Mutating a nanobody against a bacterial DUF1810 protein

The target, a bacterial DUF1810 family protein: MPDNDVTRFTIAQEGVLEEVEAELEAGKKRSHWMWFIFPQLVQLGHSPTARYFGVADLAEARRYLADPILGDRLRRHVRLVLRHQGRTAREILGTPDDAKLRSCLTLFKAAASGPEDARLFQDGLDRFYGGEPDPRTTRLLEG

The starting nanobody binder, numbered sequentially like the target: DVQLVESGGGLVQPGGSLRLSCAASESIASIGFVAWYRQGPGEQRELVAVITRRGRAAYADSVKGRFTISRDNAKNMVYLLMSNLRPEDTAVYYCNRGTDGPWGQGTQVTVSS

Structure prediction before any mutation:
């Protein structure tokens, strides 16, 4: 298993970032990148990619968001999704990736150190999920 | 569209080396991400290495320092060089674009002790 080193995300993203951002700007995901672009808790996934890129706990999510490269990318990618006012998360990301975005937003709202980040991730929950966090992520974070 | 086919497995002794090949049906220059996975007997499939379009690599802790992933865009190949092999490296090895399937036939590596 990977330890709490977030470098794995930085490396994986570097190879696909142009493709990811083009798809997010177009409002339609067309390739496979969800687990390392919108990360979620490792316990929520069962695939080998999910086990490698899953976030181990809230402490790792905080390190991810505090990282100047990864944090900036996550904020930017969430803002790109939010620009598609007339589309659902399912229309942008498909199934089951729409559910993964909910889990990601819930995790990183909990990891946010200040009100601007917390508001950004809540804006995503408000727009796409009726303001409701992912209950599986909430349960895992409570213990 | 792009098919990736694994080859190069075999039987080796502990401490030995093998190089696995992942052959692409089309140009890999634009493929941003290729990963190697493995599944040992009775085990879950695990990701062991990734390589990006720009040639940067990341590894699972279980193989760091022993495995090297590389790419050759001119030959449309991705390689996994496995050194200092151990019995626990015995597995079927698979490559793909990080899709977690569908899985090909893979290539068997057996490290006999």

All structures and outcomes here are computed predictions, untested by experiment.

Q: With R53Y+G98N, would the binder hold the target more firmly?

A: No, less firmly, by prediction. In CDR2, R53 forms a salt bridge with target E18 and hydrogen-bonds to the G15 backbone, while uncharged tyrosine finds no lasting partner. N98 in CDR3 only grazes the target. The lost bonds may be the cost, though neither mutation is tried alone.

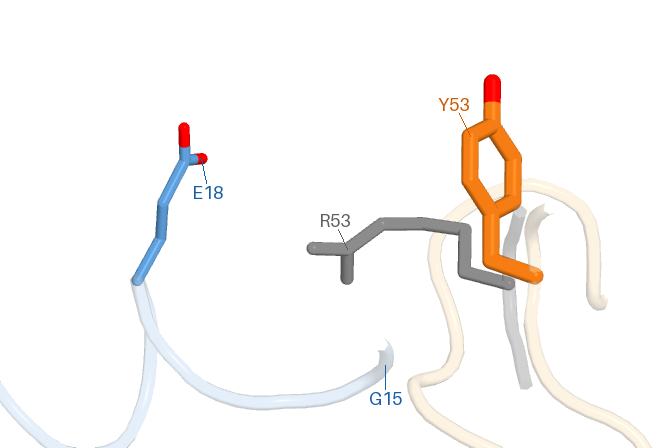
R53Y near target G15 and E18, with the old side chain gray, the new one orange and target residues blue. Dashes in these pictures mark polar contacts in a single prediction; a bond that most other predictions lack is treated as absent in the text.

Q: How would binding shift with T52G?

A: It is predicted to strengthen, making this the best design so far. CDR2 gives up the threonine's contacts with target I11 and G15, and binder R53 now rests against G15. Removing the side chain may let the loop settle better.

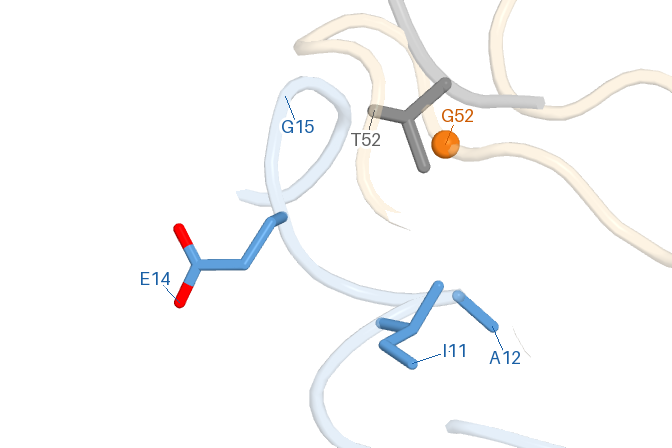
T52G near target I11, A12, E14 and G15.

Q: Should T99I go into affinity maturation?

A: No; it seems to undermine predicted binding badly. Both CDR3 side chains lie against target H32, but the binder shifts and its D100 slips off target P48. Isoleucine may be too bulky or too nonpolar here.

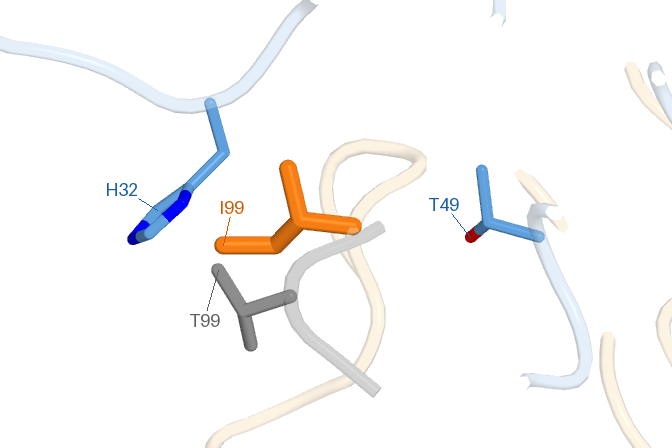
T99I near target H32 and T49.

Q: Tighter or looser after F33Y+T99L?

A: Much looser, by prediction, with no reliable placement of the binder. F33 in CDR1 normally nestles among target A12, F36 and F53, a nonpolar patch that may not welcome a hydroxyl. Leucine also repeats the larger, greasier change at 99, so either could be responsible.

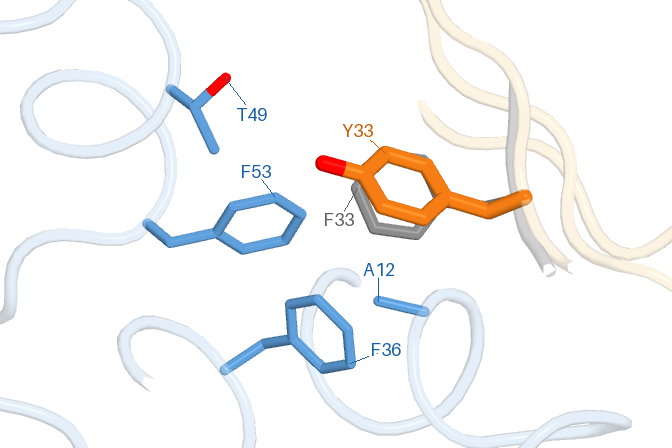
F33Y, laid onto the earlier pose, near target A12, F36, T49 and F53.

Q: Would G32V+D100F give a firmer hold?

A: No, a far weaker predicted hold, in a different pose. V32 in CDR1 reaches target V16, E19 and S31. In CDR3, D100 hydrogen-bonds to target S47 and T49, whereas phenylalanine keeps only a backbone bond to T49 and leans on H32. Losing that polar anchor plausibly outweighs the new packing.

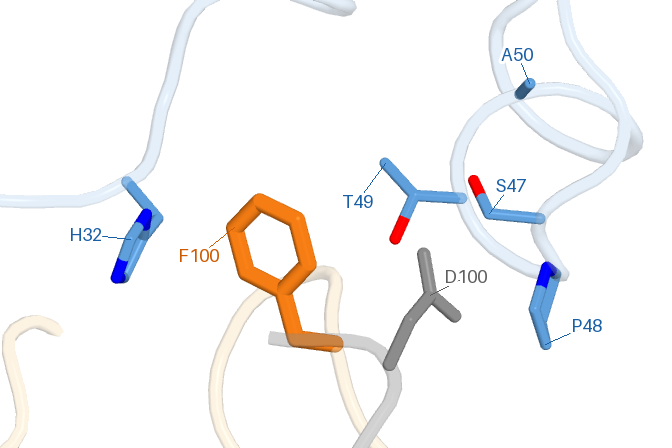
D100F near target H32, S47, P48 and T49.

Q: What would G32W+A58Y do to binding?

A: It would likely weaken sharply, and no trustworthy pose emerges. G32 only brushes target V16, and A58 in CDR2 sits against target R8. Large rings at these small positions may crowd the interface.

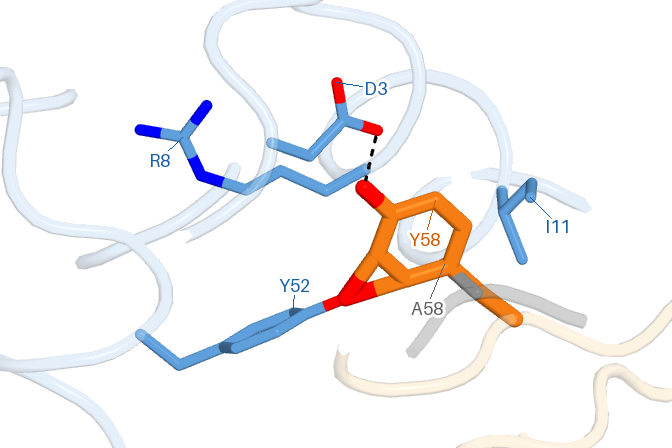
A58Y near target D3, R8, I11 and Y52.

Q: Does R56E+Y59D belong in affinity maturation?

A: It is optional; predicted binding seems unaffected, and the pair is left behind. In CDR2, E56 lies against target I11 as arginine does, and position 59 stays marginal. Binder V50 gains contact with I11 while F33 loses target F36. A long side chain of either charge may suffice at 56.

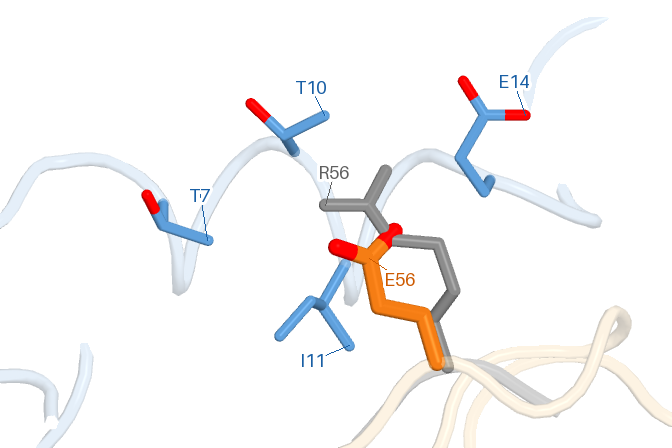
R56E near target T7, T10, I11 and E14.

Q: Tighter or looser with G32P+G98T?

A: Much looser, the prediction says. P32 meets target V16, but T98 merely skims target H32, and framework Y37 loses its hydrogen bond to target T49. Replacing two flexible glycines with more constrained residues may distort the loops.

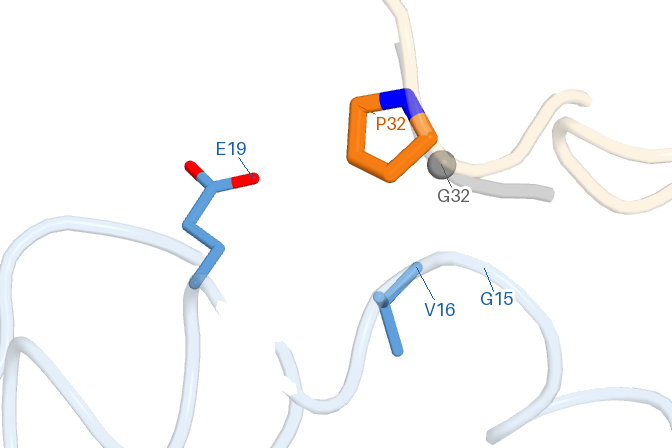
G32P near target G15, V16 and E19.

Q: Would the binder grip more firmly with A57D+D100H?

A: No, far less firmly in the prediction, which finds no dependable pose. A57 in CDR2 hardly reaches target I11, while D100 supplies bonds to target S47 and T49 that histidine may not reproduce. That makes D100H the likelier culprit.

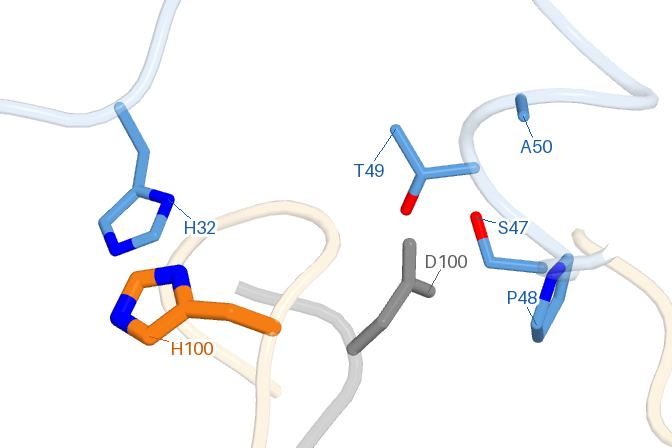
D100H, laid onto the earlier pose, near target H32, S47, P48 and T49.

Q: How would binding respond to R56G+D100G?

A: It would likely weaken greatly. G56 gives up most of the contact with target I11, and G100 holds nothing steadily. Framework Y37 and W103 also lose their contacts with target T49 and P48, suggesting that D100 supports its neighbours.

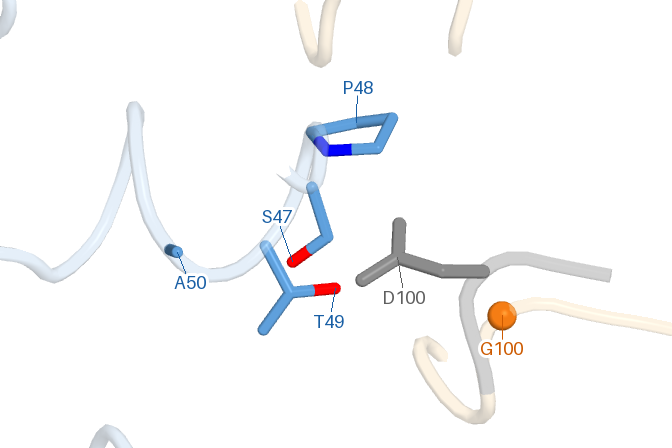
D100G near target S47, P48, T49 and A50.

Q: Should maturation take up R54Q+D100G?

A: No; predicted binding suffers heavily. Q54 in CDR2 makes fuller contact with target E14, and framework Q44 gains a hydrogen bond to target R51. But G100 only grazes target T49, and binder Y37 again loses its bond there, which points to the missing aspartate.

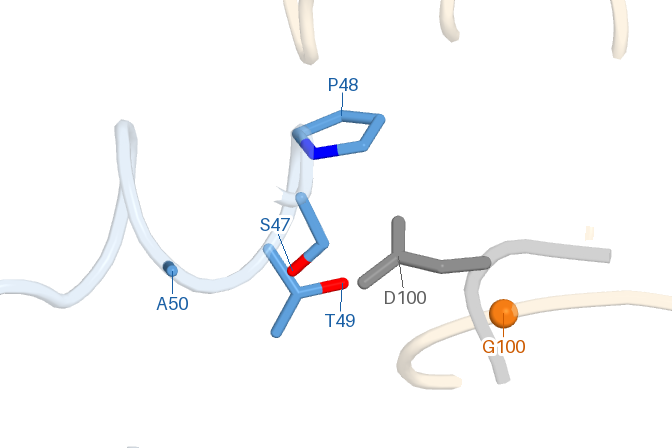
D100G near target S47, P48, T49 and A50.

Q: Tighter or looser after A58Y alone?

A: Predicted to be much looser. Tyrosine trades alanine's contact with target R8 for I11 and Y52, while binder D100 and W103 both lose target P48. The ring may lever the binder away from its CDR3 contacts.

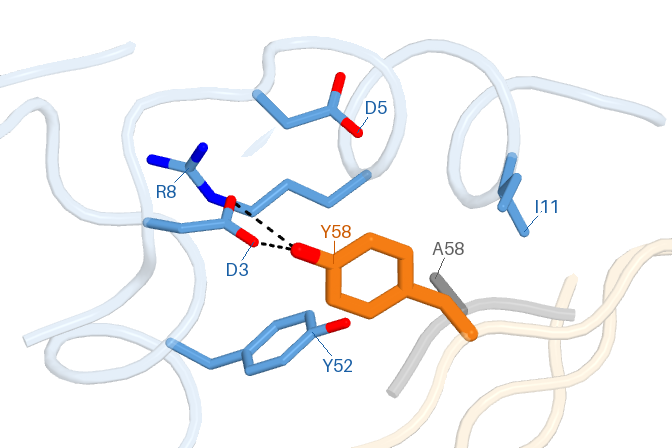
A58Y near target D3, D5, R8, I11 and Y52.

Q: Would R54S+G101E make the hold firmer?

A: Yes, firmer by prediction, and both join T52G in the best design so far. S54 hydrogen-bonds to target E14, which arginine scarcely reaches, although binder D100 loses contact with target P48. Position 101 in CDR3 has no steady partner before or after. The new bond may explain the gain, but this step cannot separate the mutations.

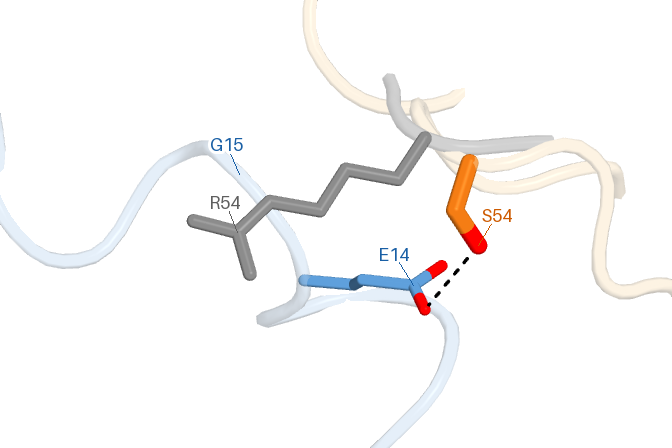
R54S near target E14 and G15.

Q: Which way would binding move with G32K+G98L?

A: It would probably strengthen, and both are carried forward. Where the glycines hardly make contact, K32 lies along target V16 and forms a salt bridge with E19, and L98 rests on target T49 and F53. Binder F33 exchanges target F53 for V16. Charge pairing and nonpolar packing could both contribute.

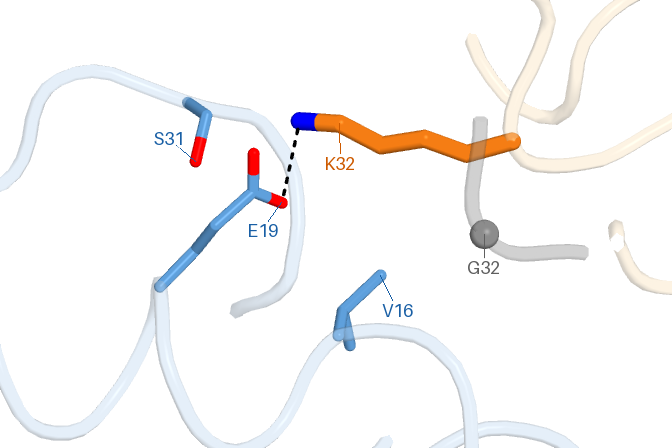
G32K near target V16, E19 and S31.

Q: Is K32S one for affinity maturation?

A: No; it seems to cut predicted binding steeply. Serine hydrogen-bonds to target E19 but loses the salt bridge and the V16 contact, and a new bridge from binder K64 to target D3 does not compensate. Lysine's length and charge probably both matter.

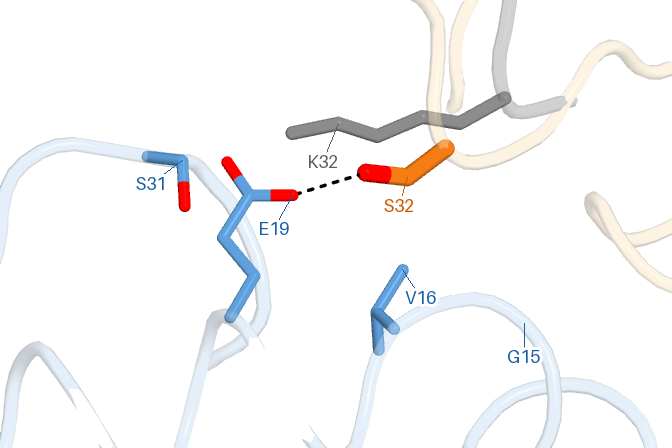
K32S near target G15, V16, E19 and S31.

Q: Tighter or looser following K32S+A58S?

A: Far looser, as predicted in a changed pose. S32 only brushes target E19 and S31. S58 leaves target R8, bonds to the backbone of I11 and G15, and meets E14. Since K32S is costly alone, the effect of A58S is unclear.

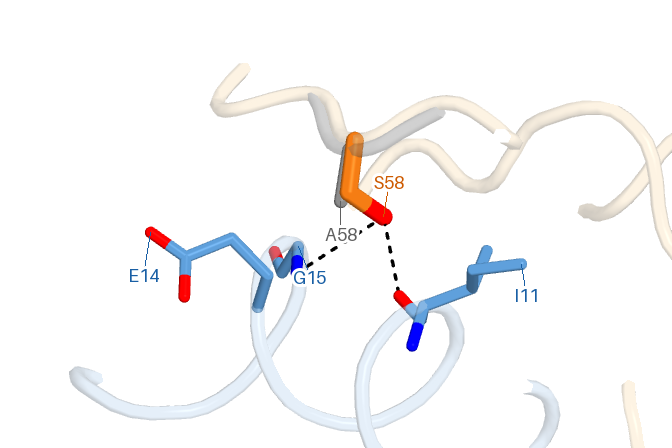
A58S, with the old binder laid onto the new pose, near target I11, E14 and G15.

The best design overall carries G32K+T52G+R54S+G98L+G101E and is predicted to bind far better than the start, with a confidently modelled interface.

Its sequence: DVQLVESGGGLVQPGGSLRLSCAASESIASIKFVAWYRQGPGEQRELVAVIGRSGRAAYADSVKGRFTISRDNAKNMVYLLMSNLRPEDTAVYYCNRLTDEPWGQGTQVTVSS

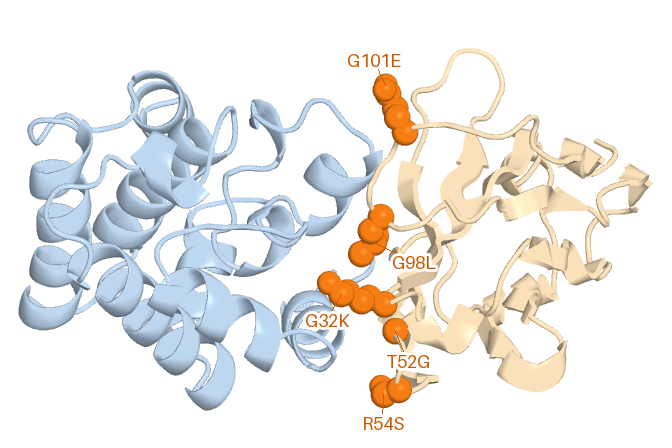
The final complex, with the target pale blue, the binder pale orange and the changed side chains as orange spheres.

The predictions favor a short, acidic D100 on the binder, bonded to target S47 and T49, with the aromatic Y37 and W103 against target P48. Beside it they favor a small T99 at target H32 and a nonpolar L98 on target T49 and F53, though leucine's benefit is never isolated. In CDR1, they favor a long, positive K32 spanning target V16 and E19, and F33 in the nonpolar patch of target A12, V16 and F36.

In CDR2, the predictions favor small residues: G52, A58 against target R8 and I11, and possibly S54 near target E14. Binder R56 covers target I11 and pairs with E14, though its charge appears negotiable. Further support comes from unmutated framework residues: Q44 and R45 at target R51, L47 at target Y52, and D61 at the target's N-terminus.

The changes to avoid, going by the predictions, are replacing D100, shortening K32 to serine, and putting a large ring at 58 or a bigger hydrophobic side chain at 99.